User: Which surface of this SET domain-containing protein does the 68-residue minibinder cover?
Target: MIKPYLYVQKSKGKGRGVFTTEDIPAGTRIETSPVLVLDHEDTVLADRTFLHNYIFLWGDDESESCIALGFCSIYNHDYTPNCKYEMDFEEETMSIITRRAIKKGEELLINYNGVPTSKDPLWFDIKSDTPEPKKAKKTKEKKK
Starting binder: QSSANRTQAEDMKVERRMYRLLKAEVENNGPDYDRTKAIIVALGVQNGLEEGYAEYVFDEQWKVVMAQ

A model of the two together, with the target as the first chain:
């Protein structure tokens, strides 16, 4: 699914980019498109070609990569982007979600070094200051 | 418009805090979607997220918690 208000246009100094013909609220999923997953061996080969400019890291161990279809490989980079990308490793899709309200004519940007997400969100897979211990929970329930 | 200059790392810190509080709220007071959403989204907005984005994040977190 690609929202009908998205379009590809030349971006000054960046080749092509993705833009919008309409205002978009924050928190909108604007695209979900399939990816082509490259195993480790194919990743090494593709990285030696022009494709090296279009691959994203894939999987928990980052030994794999993907080539995103739809408009997903056309979004340009920014360190404070107005969008984020999310991966679904099981469905083999990439989604684009707005982080801010976007105005008509604005370019949509992602961070190429963003943290990919799976069905298990990174909220609890990132080392936290106080992780929830599973044994402590079960011991508390057993004692009463 | 300070939200236009936020990094994804800054947003992720707020999202992790929302998730921890969401889990605690459900464990302590049960899985009431409307009450829990109001509390957790307010936290996200108070810490600098756009309201629509905080709502998106909450709904994704809710799916994860309810699937456990």
């Amino acid at each position: 699914m690609i929202k009908p208000y998205l379009y590809v246009q030349k971006s000054k100094g960046k080749g092509r980019g993705v833009f919008t013909t309409e205002d978009i609220p924050a928190g909108t999923r604007i695209e979900t498109s399939p990816v082509l997953v490259l195993d480790h061996e194919d990743t090494v080969l593709a990285d030696r070609t022009f494709l090296h400019n279009y691959i994203f890291l894939w999987g928990d161990d980052e030994s794999e990569s993907c080539i995103a279809l739809g408009f997903c490989s056309i979004y340009n980079h920014d360190y404070t982007p107005n969008c984020k990308y999310e991966m679904d490793f099981e469905e083999e899709t990439m989604s684009i979600i707005t982080r801010r309200a976007i105005k008509k004519g604005e370019e949509l940007l992602i961070n190429y070094n963003g943290v990919p997400t799976s069905k298990d969100p990174l909220w609890f897979d990132i080392k936290s200051d106080t992780p929830e211990p599973k044994k402590a929970k079960k011991t508390k329930e057993k004692k009463k | 418009q300070s939200s236009a200059n936020r990094t994804q790392a800054e947003d992720m810190k707020v999202e992790r805090r929302m998730y921890r509080l969401l889990k605690a709220e459900v464990e302590n007071n049960g899985p009431d979607y409307d009450r829990t959403k109001a509390i957790i989204v307010a936290l996200g907005v108070q810490n600098g997220l756009e309201e629509g984005y905080a709502e998106y994040v909450f709904d994704e977190q809710w799916k994860v918690v309810m699937a456990q």

Model: A patch of strands and loops. The target's Pro81, Lys84, Ile97, Arg99 and Arg100 lie between Gly27, Arg29 and Glu86 on one side and a loop bearing Pro121, Trp123 and Phe124 on the other. The binder covers it mainly with its opening loop and first and third helices. All structures and binding changes here are computed, not measured.

User: Taking the starting binder as the parent, what's the effect of Ser3 to Ala with Gln61 to Met?

Model: Neutral, as predicted. Ala3 gains a backbone hydrogen bond to the target's Arg100, and position 61 moves from the target's Trp123 to Phe124. The binder's Arg16 and Tyr19 lose Trp123 too, so gains and losses may cancel. The parent stays.

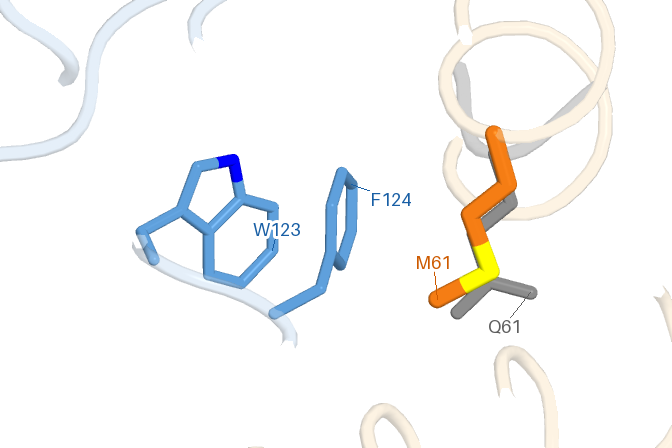
Gln61 to Met beside Trp123 and Phe124, with the old side chain gray, the new one orange and target residues blue. In every panel, a dashed line is a polar contact in that particular model; the text counts only contacts that most of the models share.

User: Will the target be bound less tightly after Asp11 to Ser and Tyr19 to Val?

Model: Yes, far less tightly in the prediction, with no reliable pose. Asp11 forms a salt bridge with the target's Arg99, which neutral serine cannot, and valine is much smaller than the ring lying against the target's Trp123 and Phe124. Either loss could matter.

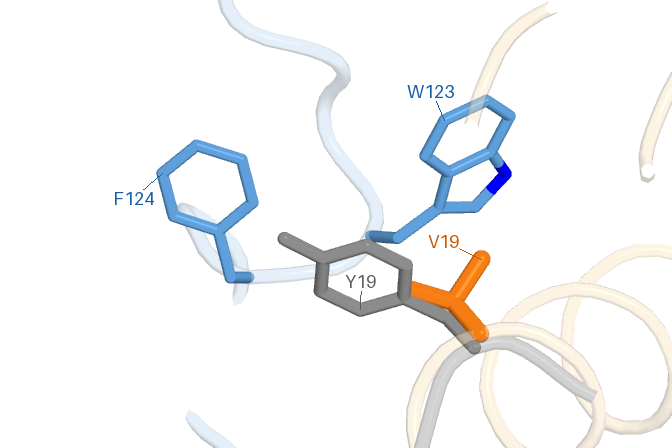
Tyr19 to Val, overlaid on the parent's pose, near the target's Trp123 and Phe124.

User: I only have budget for improvements. Does Arg16 to Lys with Gln61 to Met qualify?

Model: It doesn't; predicted binding is flat. Both positions leave the target's Trp123, Lys16 only grazing Lys127 and Ser128, and Met61 settling on Phe124. The binder's Met12 picks up Trp123 as Tyr19 loses it, and its Lys23 pairs with the target's Asp125. Contacts seem merely reshuffled.

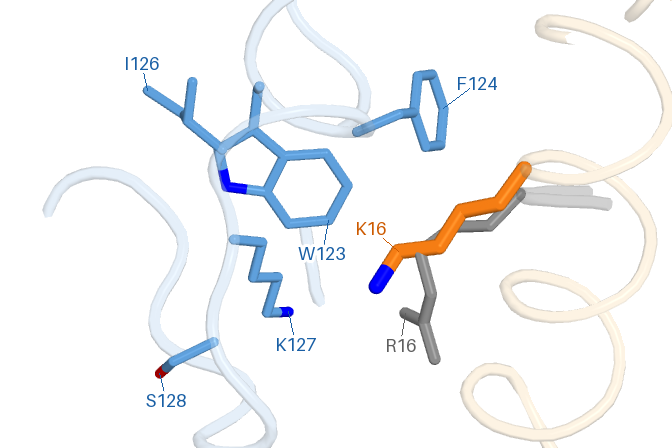
Arg16 to Lys, with the target's Trp123, Phe124, Lys127 and Ser128.

User: Assume Gln8 to Arg and Glu60 to Asp are introduced. Is binding predicted to drop?

Model: Yes, steeply, and the placement becomes uncertain. Gln8 rests on the target's Pro81 and Arg99, where another positive charge may be repelled. Asp60 shortens the side chain but keeps the negative charge that sits near the target's Glu86.

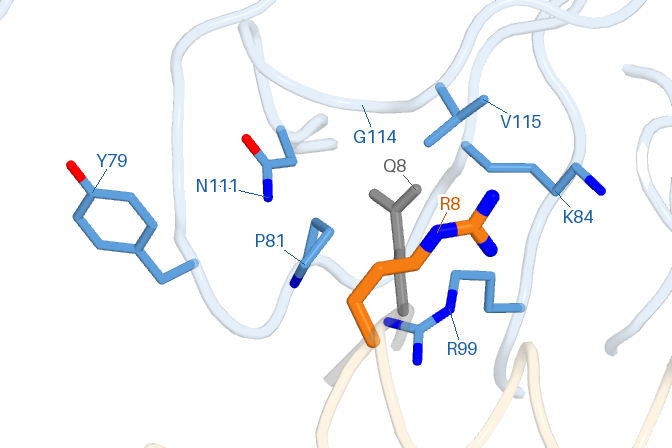
Gln8 to Arg, overlaid on the parent's pose, among the target's Pro81, Lys84 and Arg99.

User: Does the mutant with Gln8 to Leu and Gln61 to Met bind more tightly or more loosely than the parent?

Model: More tightly, by prediction. Leu8 keeps the target's Pro81 and Arg99 and adds Lys84 and Asn111, plausibly packing against the nonpolar stretches of their side chains. Met61 again trades Trp123 for Phe124. Since both earlier Met61 mutants stay level, leucine is the likelier cause, though it isn't tested alone. This becomes the parent.

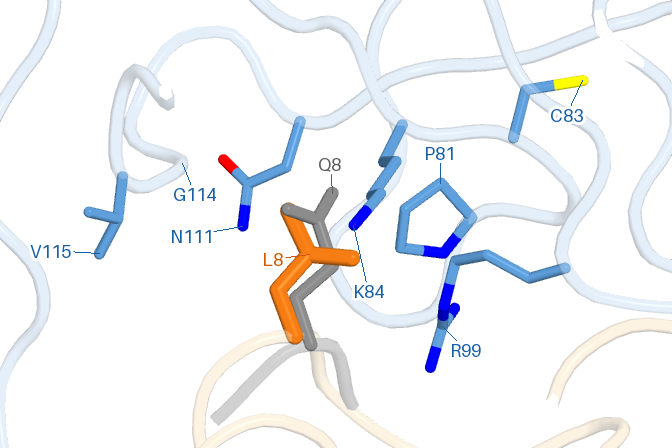
Gln8 to Leu among the target's Pro81, Lys84, Arg99 and Asn111.

User: Does Tyr19 to Phe with Gly52 to Glu hurt binding?

Model: Yes, the model has it hurting badly, with no trustworthy pose. Phenylalanine keeps the ring that meets the target's Phe124, dropping only a hydroxyl. Gly52 skims the target's Ala26 and Gly27, so I suspect there is little room for glutamate.

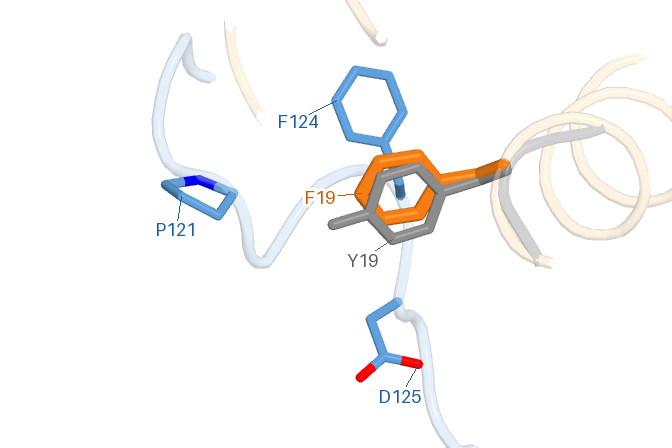
Tyr19 to Phe, overlaid on the parent's pose, near the target's Pro121, Phe124 and Asp125.

User: What's the effect of Ser3 to Ala with Ala9 to Glu?

Model: Positive, according to the prediction. Ala3 again makes a backbone hydrogen bond to the target's Arg100, which serine hardly reaches. Position 9 has no lasting contact before or after, though its new charge might complement the nearby basic patch. Ala3 brings no net gain in the earlier pairing, so the credit is unclear. Both substitutions join the parent.

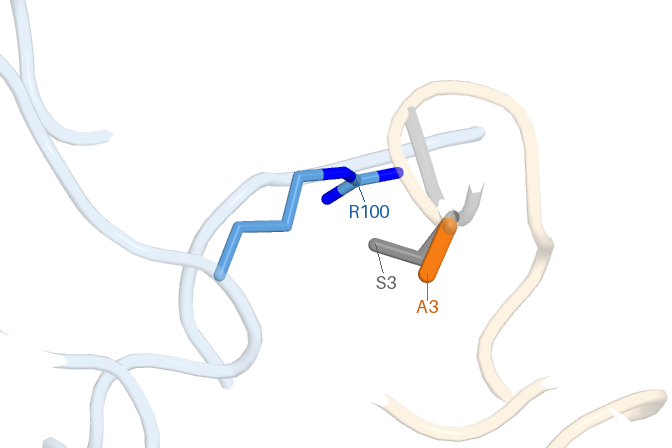
Ser3 to Ala beside the target's Arg100.

User: Will the target be bound less tightly after Ala3 to Glu and Tyr53 to Trp?

Model: Yes, the computed loss is large. Glu3 lets go of the target's Arg100. Trp53 still lies on the target's Lys84, Ile97 and Arg99, but loses tyrosine's contact with Gly27 and its hydrogen bond to Lys84. The binder's Val64 also leaves the target's Pro121.

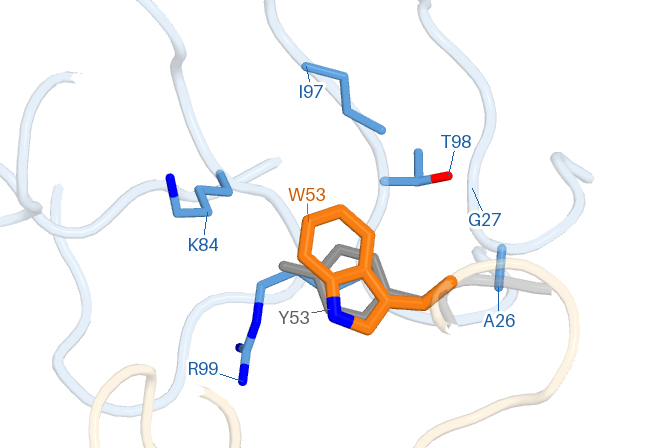
Tyr53 to Trp among the target's Gly27, Lys84, Ile97 and Arg99.

User: Does Asn5 to Asp with Tyr53 to Trp qualify for my budget?

Model: It doesn't; predicted binding falls sharply. Position 5 only brushes the target either way, while Trp53 gives up the same contacts as before. The binder's Ala4 also loses its hydrogen bond to the target's Arg100. Two losses sharing tryptophan suggest that this site prefers tyrosine's smaller ring and hydroxyl.

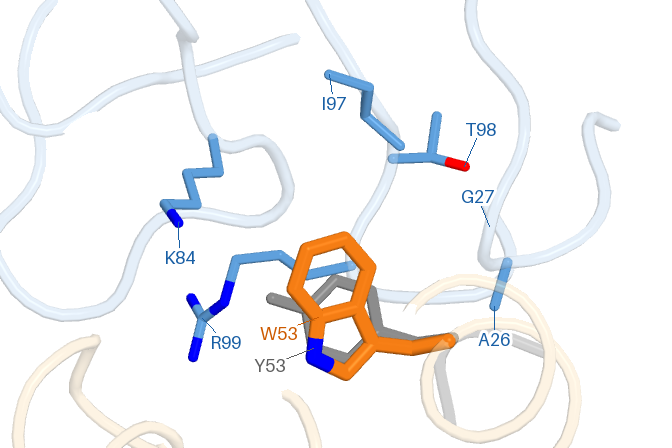
Tyr53 to Trp in this mutant, with the target's Gly27, Lys84, Ile97 and Arg99.

User: Assume Thr7 to Ala and Arg16 to Gln. Is binding predicted to drop?

Model: Yes, a long way. Gln16 gains contact with the target's Phe124, but the pose shifts, and the backbone hydrogen bonds from binder positions 6 and 7 to the target's Arg99, and from 4 to Arg100, disappear. Threonine often caps the start of a helix, so its removal may unsettle this loop.

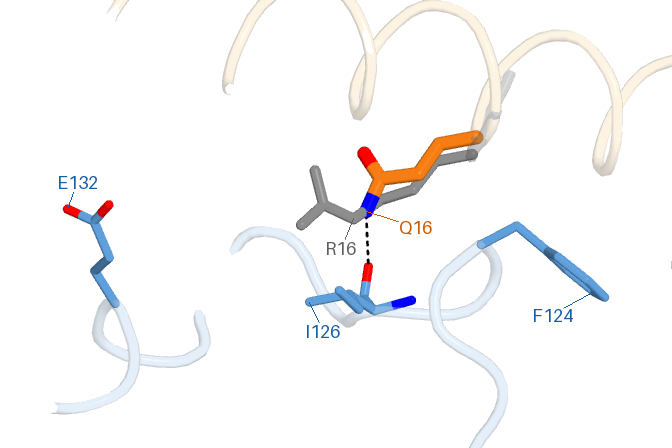
Arg16 to Gln near the target's Phe124, Ile126 and Glu132.

User: With Arg6 to Tyr and Glu15 to Asp, is binding tighter or looser than the parent's?

Model: Far looser, the prediction says, and no dependable pose emerges. Arg6 bonds to the target's Arg99 and Arg100 through backbone, and Glu15 only skirts the target's Lys84 and Trp123. Those contacts don't readily explain so large a loss.

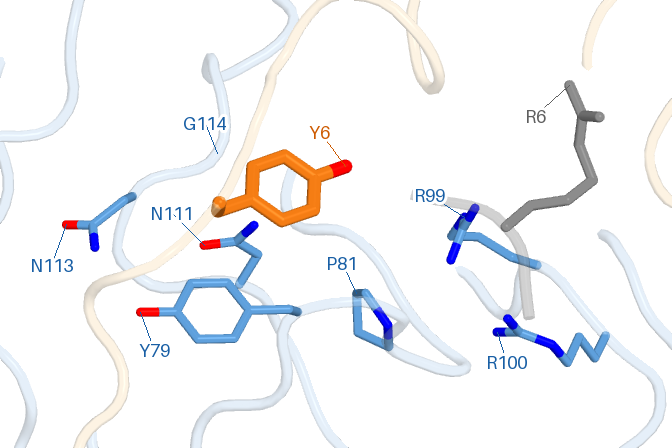
Arg6 to Tyr, overlaid on the parent's pose, near the target's Tyr79, Arg99 and Arg100.

User: Does Glu50 to Thr with Tyr56 to Asp hurt?

Model: Yes, predicted binding suffers greatly, leaving the pose unresolved. Glu50 leans on the target's Arg100. Tyr56 covers the target's Gly27, Glu86 and Ile97 and hydrogen bonds to Arg29 and Glu86. Aspartate removes that ring and brings a like charge toward Glu86, which probably contributes.

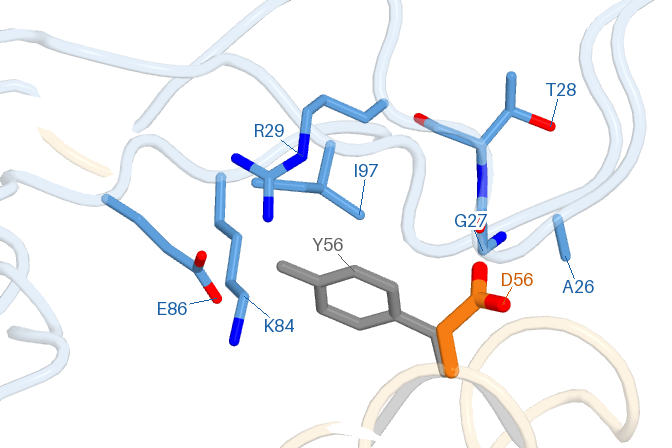
Tyr56 to Asp, overlaid on the parent's pose, among the target's Gly27, Arg29, Glu86 and Ile97.

User: What's the effect of Lys13 to Val with Arg20 to Glu?

Model: Positive, as modelled. Neither first-helix position steadily touches the target before or after, and the binder's Met12 even loses the target's Trp123, so contacts don't explain it. A more negative binder may suit the basic patch. This mutant is the new parent.

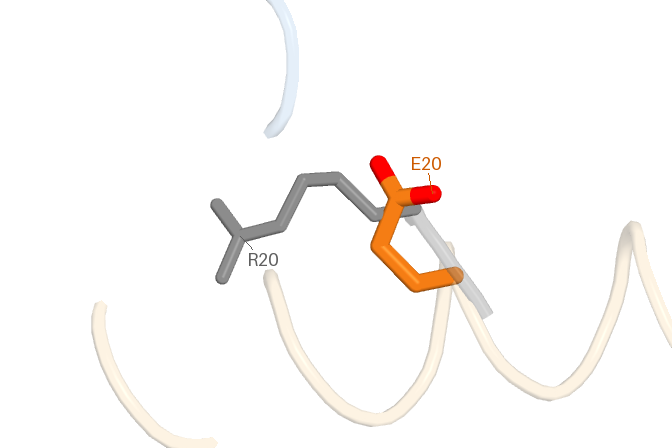
Arg20 to Glu, with no target residue close enough to draw.

User: Will the target be bound less tightly after Asp11 to Glu and Met61 to Val?

Model: Yes, much less tightly in the model. Glu11 keeps the salt bridge to the target's Arg99, but the binder's Thr7 loses its bond to that residue, perhaps displaced by the longer side chain. Met61 lies on the target's Trp123 in this parent, and the shorter valine makes no stable contact.

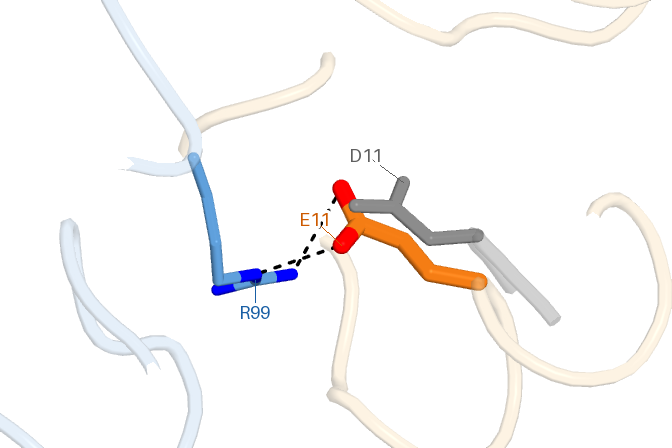
Asp11 to Glu beside the target's Arg99.

User: Does Leu8 to Tyr with Glu15 to Gln earn a place in the budget?

Model: It doesn't; computed binding drops heavily, without a credible pose. Tyrosine may be too bulky for leucine's niche among the target's Pro81, Lys84, Arg99 and Asn111. Gln15 also removes a negative charge near that lysine.

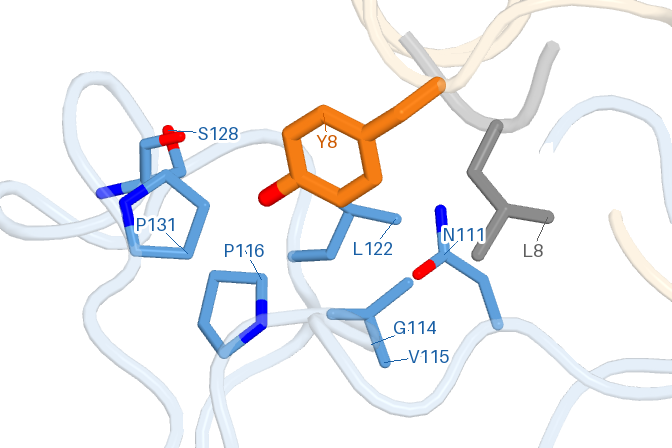
Leu8 to Tyr, overlaid on the parent's pose, with the target's Asn111, Gly114 and Val115.

User: Assume Leu8 to Ile and Gly52 to Val. Is a drop predicted?

Model: Yes, a large one, again with an uncertain pose. Isoleucine branches closer to the backbone than leucine and may fit that niche poorly. Valine may crowd the target's Ala26 and Gly27, as suspected for glutamate at 52. The two effects can't be separated.

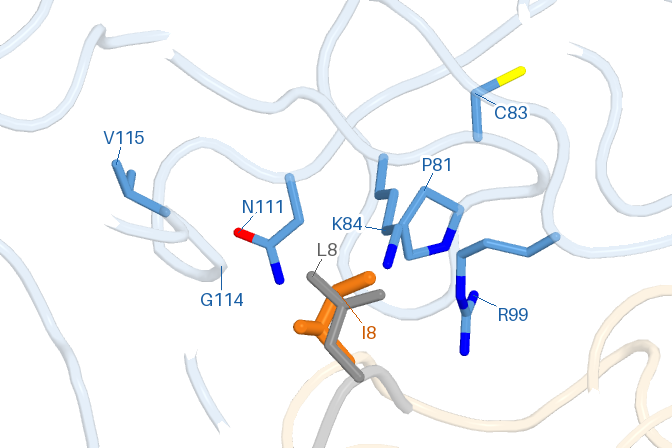
Leu8 to Ile among the target's Pro81, Lys84, Arg99 and Asn111.

User: Does Arg6 to Trp with Tyr19 to Val bind more tightly or more loosely?

Model: More loosely, by prediction. Trp6 keeps the backbone hydrogen bond to the target's Arg99 but loses the one to Arg100. Val19 touches the target's Trp123 as well as Phe124. The pose survives with valine here, hinting that Ser11 does more of the damage in the earlier Val19 mutant, although the parents differ.

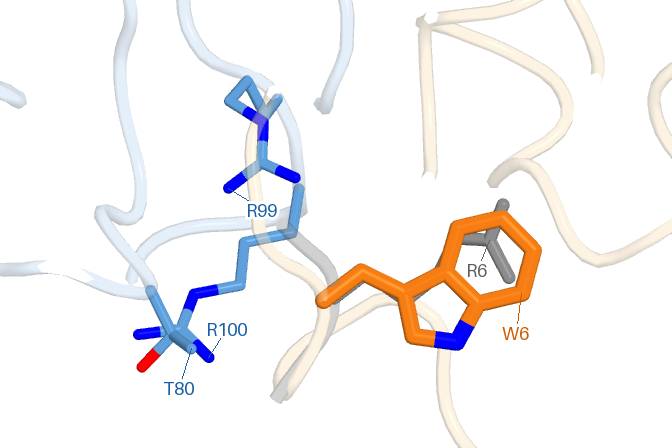
Arg6 to Trp beside the target's Thr80, Arg99 and Arg100.

User: Which design is best overall?

Model: The current parent, carrying Ser3 to Ala, Gln8 to Leu, Ala9 to Glu, Lys13 to Val, Arg20 to Glu and Gln61 to Met. It is predicted to bind far better than the starting binder, with a confidently modelled interface.
Final binder: QSAANRTLEEDMVVERRMYELLKAEVENNGPDYDRTKAIIVALGVQNGLEEGYAEYVFDEMWKVVMAQ

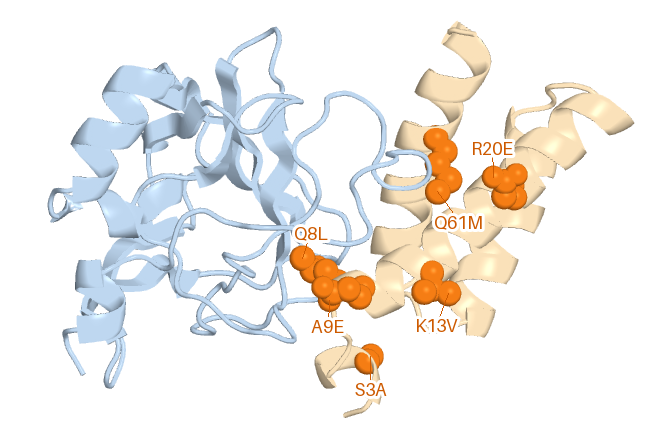
The final complex, with the target pale blue, the binder pale orange and side chains that differ from the start as orange spheres.

User: What does this target want from a binder?

Model: The predictions favor a loop whose backbone, at binder positions 3, 4, 6 and 7, bonds to the target's Arg99 and Arg100, supported by a short acidic side chain at 11 and leucine at 8. They favor tyrosines at 53 and 56, combining packing with hydrogen bonds to the target's Lys84, Arg29 and Glu86. The binder's Tyr19, Met61 and Val64 supply hydrophobic contact with the target's Phe124, Trp123 and Pro121, and extra negative charge outside the interface may help.

They argue against positive charge or a ring at binder position 8, aromatics at 6, replacing Thr7 or Asp11, enlarging Gly52, tryptophan at 53 and aspartate at 56. Every mutant pairs two substitutions, so each single-position preference remains an inference.